Q: The target is a bacterial Fido domain-containing protein, with this sequence: MNYLYPDQVLYIHDQVVAVSGGSLGLRDRSILESAVFRPQSSFGGLDLYPDLFTKAAVLCHSLILNHPFVDANKRAAYETLRVFLQINGRDISAKDGDKFDMLLAVSEKKMTVDQIAAWLEAHTKPLR

The starting minibinder is: MSADDFSDEELLEYLDEFLPGLEEFFADWSREEKVEFARRILRRFIDADDGFSAATQREYGID

In silico complex, binder last:
């Protein structure tokens, strides 16, 4: 399992803003770190999120809801999610409308981590 | 400037700087495969390939 770290997610955010517009700015580094490290969480030595799609879902869910950036939190969360899947041998394959509906539903608290994981499993393919 | 304007060496350097510590993941990858992986990632950030633009953000309401 390969993970992303806070400085990589900040880089992704800044690139997304540079390409598609919006304001730079990290509101709180500790809430960024909380979201980015959540996929690696354990309890009593047990991995809380052992499945790739559940780890990806937690990452996406936490970035959107923790809201670590001034702007572009959904865009940064989506691009981070894509890179995380790619460094683990997968990539998202979905219509733009479907991925945007998913991101909006997450931000409106209409999707649980398990529902995001199911969506990702249905909309990813092997990278190679 | 486009992701396609970068040399293979520049793309491999980019990959090592952005995504260090993936030696086992790339262990059975050819040089050409790693270059294309780096280019695919960079296309999303430089060329807005399959990504967000100001028009897409406005159309779909994504922050």
């Amino acid at each position: 399992m390969n993970y992303l770290y806070p400085d990589q997610v900040l880089y992704i955010h800044d690139q997304v803003v540079a390409v598609s517009g919006g304001s730079l700015g990290l509101r709180d580094r500790s809430i960024l770190e909380s979201a980015v490290f959540r996929p690696q969480s354990s309890f009593g030595g047990l991995d809380l999120y052992p499945d790739l799609f559940t780890k990806a879902a937690v990452l996406c869910h936490s970035l959107i809801l923790n809201h670590p950036f001034v702007d572009a939190n959904k865009r940064a969360a989506y691009e981070t999610l894509r890179v995380f899947l790619q460094i683990n041998g997968r990539d998202i394959s979905a219509k733009d409308g479907d991925k945007f509906d998913m991101l909006l539903a997450v931000s409106e608290k209409k999707m649980t981590v398990d529902q995001i994981a199911a969506w990702l499993e249905a909309h990813t393919k092997p990278l190679r | 400037m486009s992701a396609d304007d970068f040399s293979d060496e520049e793309l491999l350097e980019y990959l090592d700087e952005f995504l260090p510590g993936l030696e086992e993941f790339f262990a059975d990858w050819s040089r050409e495969e790693k270059v294309e992986f780096a280019r695919r990632i960079l296309r999303r950030f430089i060329d807005a390939d399959d990504g967000f633009s100001a028009a897409t953000q406005r159309e779909y309401g994504i922050d």

A: All the structures and binding effects discussed here are computed, and none is measured.

Q: The first candidate combines F18Y and R44I. The binder's Phe18 lies against the target's Gln8, Tyr11, Ile12 and Val83, while its Arg44 pairs with Glu79 and rests on the like-charged Arg82. Which way does binding move?

A: Downward, by prediction, so the starting design remains the reference. The candidate has no reliable placement on the target. A hydroxyl may fit poorly in a largely greasy site, or isoleucine may leave Glu79 without a partner; the effects cannot be separated.

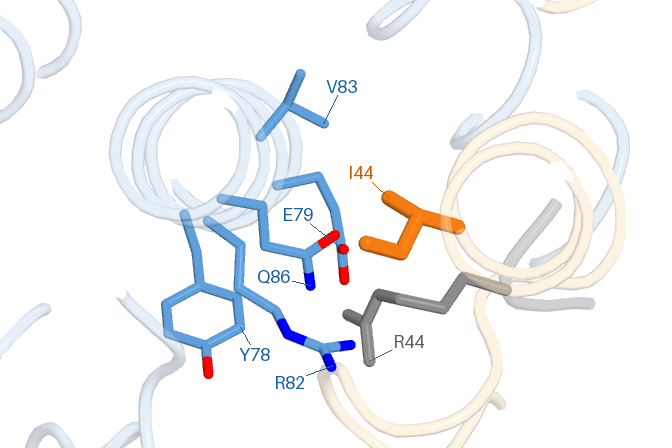
R44I beside the target's Glu79, Arg82 and Gln86, with the old side chain gray, the new one orange and target residues blue. Each close-up shows one of several predicted models, with close polar atoms joined by dashes; only those that persist from model to model count as bonds in the text.

Q: The binder's loop residue Trp29 rests on the target's Leu127 and Arg128. Would W29Y outcompete the reference?

A: Plausibly yes: predicted binding improves, and this becomes the reference. Tyr29 only grazes those residues, but the binder's Phe37 gains contact with Ile87 and its Arg40 with Leu127, while its Asp50 loses a salt bridge to Lys99. The smaller ring may let the neighboring helix settle closer.

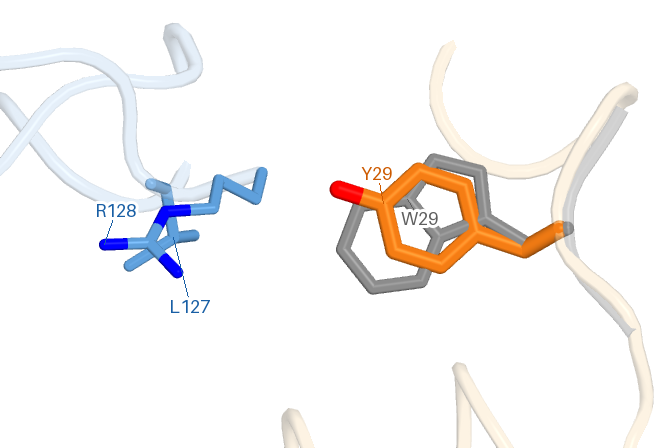
W29Y with the target's Leu127 and Arg128.

Q: The binder's Leu19 touches the target's Ile87. Its Arg40 forms a salt bridge with Asp91, touches Leu127 and sits near Arg82. Should L19M with R40F be avoided?

A: Yes, predicted binding drops sharply, and no dependable complex emerges. Phenylalanine cannot pair with Asp91, which is a likely cost, though methionine may contribute too.

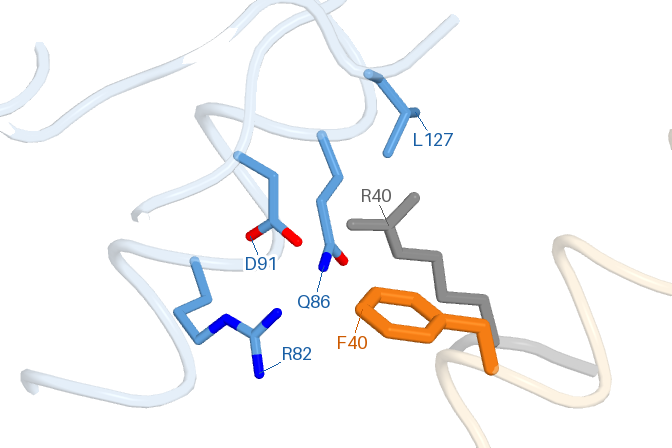
R40F among the target's Arg82, Gln86, Asp91 and Leu127.

Q: Next come F25T and I62A. Phe25, in the binder's second helix, covers the target's Ile87, Asn88 and Gly89, and Ile62, in its tail, touches Lys74. How does binding respond?

A: It is predicted to deteriorate greatly, leaving the binder's position uncertain. Both changes shrink hydrophobic side chains, so lost packing at either site could be responsible.

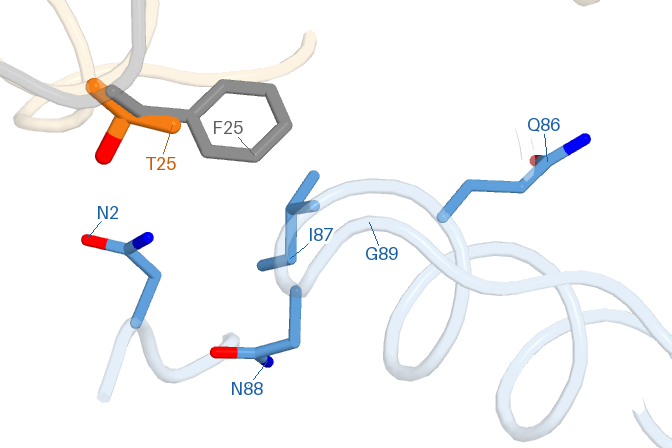
F25T, laid onto the reference pose, near the target's Ile87, Asn88 and Gly89.

Q: Would F25H alone, changing that same ring over the target's Ile87 to Gly89, beat the reference?

A: No, it is expected to lose heavily, with no convincing docked arrangement. Histidine is flat but smaller and more polar, which suggests that a ring alone is not enough for this patch.

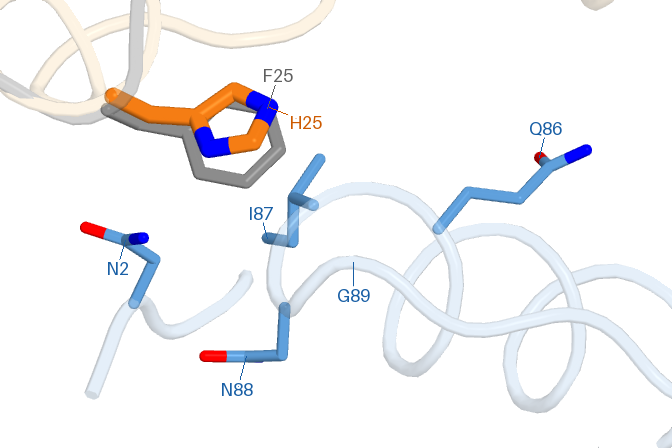
F25H, overlaid on the reference pose, with the target's Ile87, Asn88 and Gly89.

Q: Phe45, in the binder's third helix, contacts the target's Tyr11, Ile12 and Gln15. Is F45P a change to avoid?

A: Yes, computed binding falls steeply, and the binder finds no clear seat. Proline lacks the backbone NH needed for helical hydrogen bonding, so it probably distorts the helix as well as removing packing.

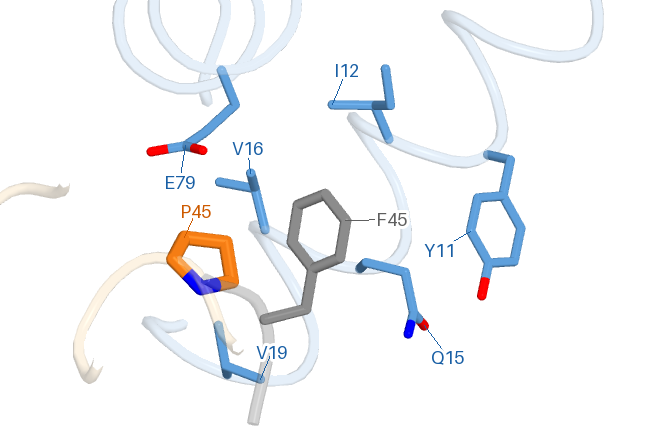
F45P facing the target's Tyr11, Ile12 and Gln15.

Q: R40I alone replaces the binder arginine that reaches the target's Asp91 and Leu127. What is the direction?

A: Strongly downward in the prediction, without a trustworthy binding mode. Isoleucine removes the repulsion from the target's Arg82 but also the salt bridge, and the bridge seems to matter more.

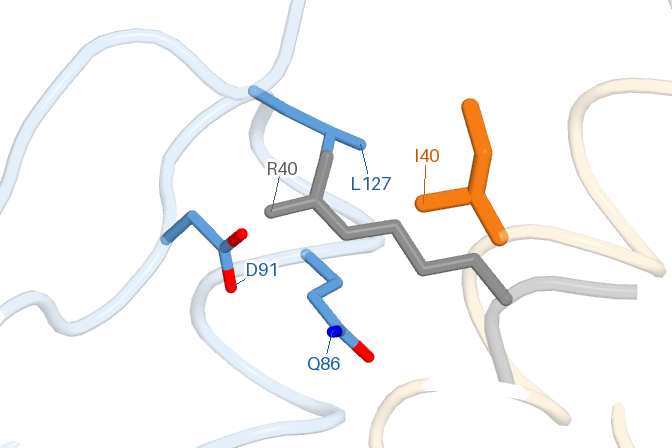
R40I near the target's Gln86, Asp91 and Leu127.

Q: Consider F18M with A55Q. The binder's Phe18 packs against the target's Gln8, Tyr11, Ile12 and Val83, with a backbone hydrogen bond to Gln8; its Ala55 has no lasting contact. Would this candidate win against the reference?

A: No, it is predicted to lose by a wide margin. Met18 keeps only Tyr11, and Gln55 stays unengaged. The binder's Glu17 hydrogen-bonds to Tyr11 in place of Tyr14, and its Leu19 and Phe45 gain contacts, but its Phe25 loses Asn88 and Gly89. Removing the ring at position 18 is the likelier cause, although it is not isolated.

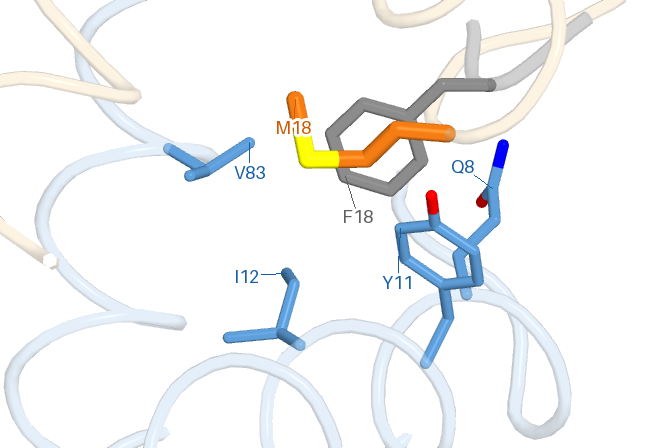
F18M with the target's Gln8, Tyr11, Ile12 and Val83.

Q: The binder's Leu19 sits in a loop against the target's Ile87. Should L19E be avoided?

A: Yes, modelled binding is far weaker, and the complex is poorly defined. Burying a carboxylate against a hydrophobic side chain probably costs it water with little in return.

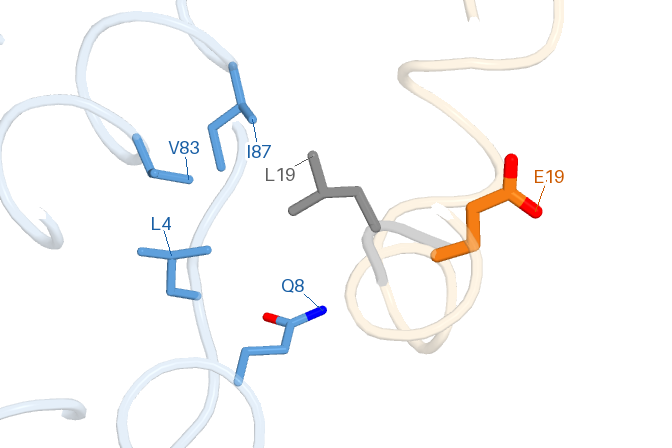
L19E near the target's Leu4, Val83 and Ile87.

Q: F25Y adds a hydroxyl to the binder ring lying on the target's Ile87, Asn88 and Gly89. Where does binding go?

A: Far down, according to the prediction, with no settled orientation. The hydroxyl may be crowded or buried without a partner. Taken with histidine, this suggests the site is particular about a nonpolar ring.

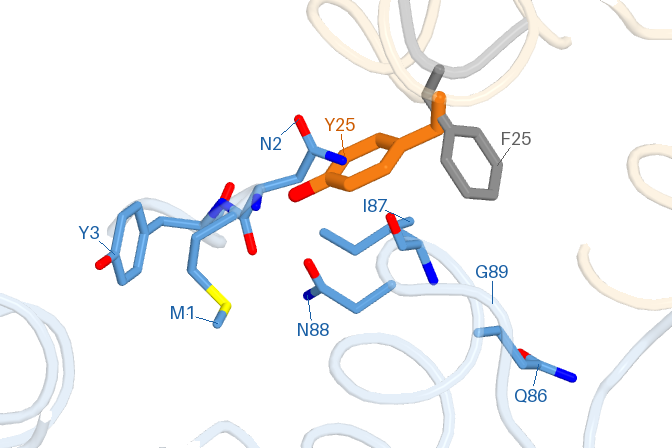
F25Y, superimposed on the reference pose, near the target's Asn2, Ile87, Asn88 and Gly89.

Q: Tyr14, in the binder's first helix, touches and hydrogen-bonds to the target's Tyr11. Would Y14L outcompete the reference?

A: No, it is expected to fall well behind. Leu14 holds no persistent contact, and a new one between the binder's Phe45 and the target's Glu79 does not compensate. Leucine presumably lacks both the reach and the polar group to engage Tyr11.

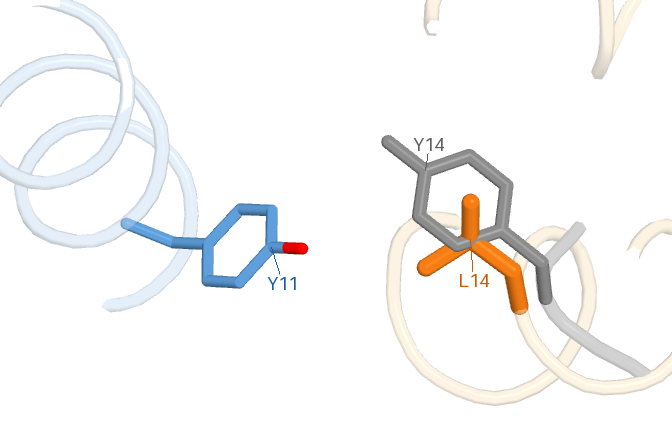
Y14L opposite the target's Tyr11.

Q: Ile41, in the binder's third helix, only brushes the target's Gln86. Should we steer clear of I41N?

A: Yes, predicted binding drops greatly, and no credible docking remains. So light a contact does not explain that. Asparagine, being polar and a poor helix former, may unsettle the binder's own fold.

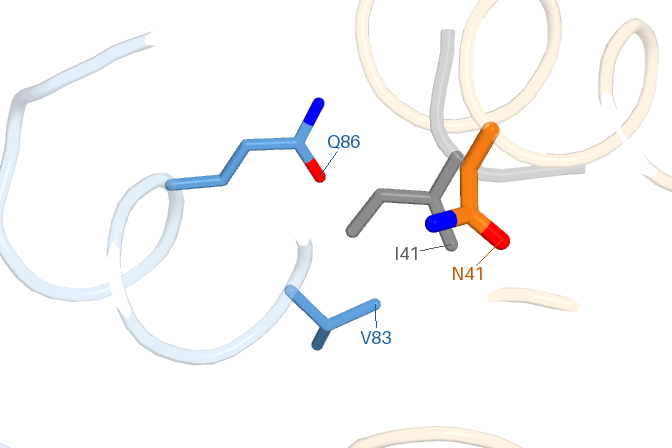
I41N beside the target's Val83 and Gln86.

Q: R44Q alters the binder arginine that pairs with the target's Glu79 and lies against Arg82. Which way does binding shift?

A: Upward: it is predicted to improve, and this is the new reference. Gln44 hydrogen-bonds to Gln86 and to both the side chain and backbone of Glu79, and still rests on Arg82. The binder's Ile41 now packs against Gln86, though its Asp63 loses a backbone hydrogen bond to Lys74. A neutral amide probably suits this mix of charges, bonding to the acid without repelling the base.

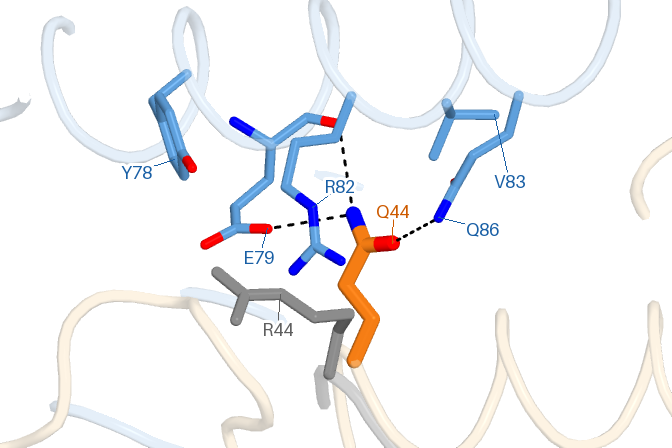
R44Q among the target's Glu79, Arg82 and Gln86.

Q: Now F45L comes with Q57M. The binder's Phe45 touches the target's Ile12 and Gln15, while Gln57, in its fourth helix, touches and hydrogen-bonds to Arg75. Would the pair outdo the reference?

A: Plausibly yes; computed binding improves, and both changes carry forward. Leu45 keeps only Ile12, Met57 spreads across Arg75, Tyr78 and Glu79, and the binder's Tyr14 regains packing on Tyr11. Methionine's broader contact may outweigh the lost hydrogen bond, but neither change can be credited alone.

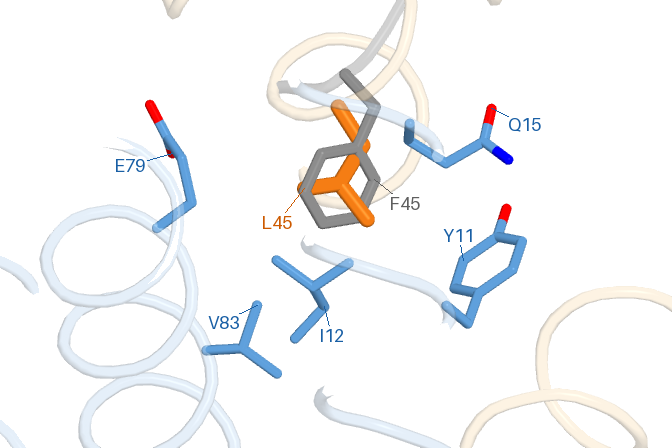
F45L near the target's Tyr11, Ile12 and Gln15.

Q: What about L19M with Q44A? The binder's Leu19 meets the target's Ile87, and its Gln44 bonds to Glu79 and Gln86. Is that one to avoid?

A: Yes, predicted binding falls a long way, and the binder cannot be placed with assurance. Alanine cannot make glutamine's side-chain hydrogen bonds. However, L19M also appears in an earlier losing pair and is never tried alone, so the cause stays open.

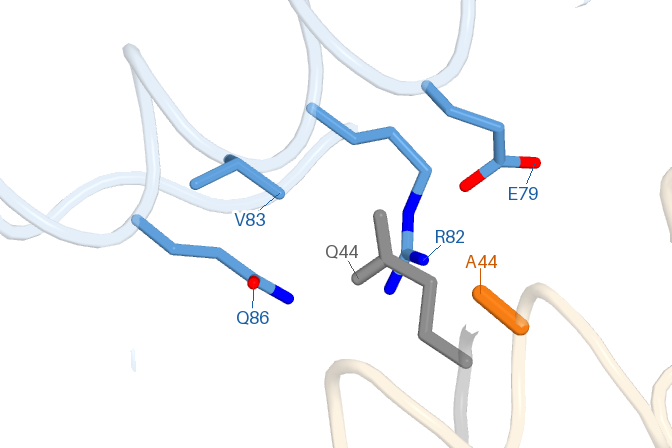
Q44A with the target's Glu79, Arg82 and Gln86.

Q: Y14W changes the binder tyrosine that packs against and hydrogen-bonds to the target's Tyr11. In which direction does binding move?

A: Neither; the prediction is about level, so the reference stays. Trp14 keeps a hydrogen bond to Tyr11. The binder's Asp50 gains a salt bridge to Arg82, while its Gln44 loses the bond to Glu79's backbone. Given the leucine result, an aromatic residue able to hydrogen-bond seems to be what counts.

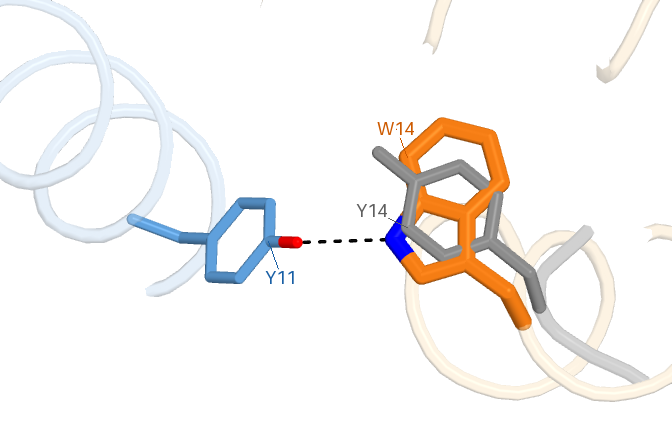
Y14W beside the target's Tyr11.

Q: Which design is best overall?

A: The one carrying W29Y, R44Q, F45L and Q57M. It is predicted to bind far better than the start, with a confidently modelled interface: MSADDFSDEELLEYLDEFLPGLEEFFADYSREEKVEFARRILRQLIDADDGFSAATMREYGID

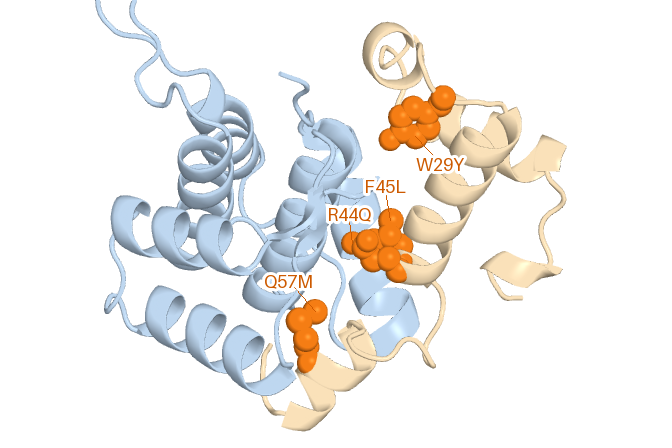
The final complex, with the target pale blue, the binder pale orange and side chains that differ from the start as orange spheres.

Q: What does this target want from a binder?

A: The predictions favor hydrophobic cover for the target's Ile12, Val83 and Ile87, supplied by the binder's Phe18, Leu19, Phe25 and Leu45. Phe25 looks especially exacting, while the case for Phe18 rests on paired changes. Binder position 14 does well with tyrosine or tryptophan bonding to the target's Tyr11, and position 29 does better with tyrosine than tryptophan.

Among polar contacts, they favor the binder's Arg40 opposite the target's Asp91, and neutral Gln44 amid Glu79, Arg82 and Gln86. The binder's Met57, favored together with Leu45, lies across the target's Arg75 and Tyr78.

They argue against a charge at binder position 19, a more polar ring at 25, leucine at 14, a hydrophobic replacement for Arg40, asparagine at 41, and proline at 45 in the third helix.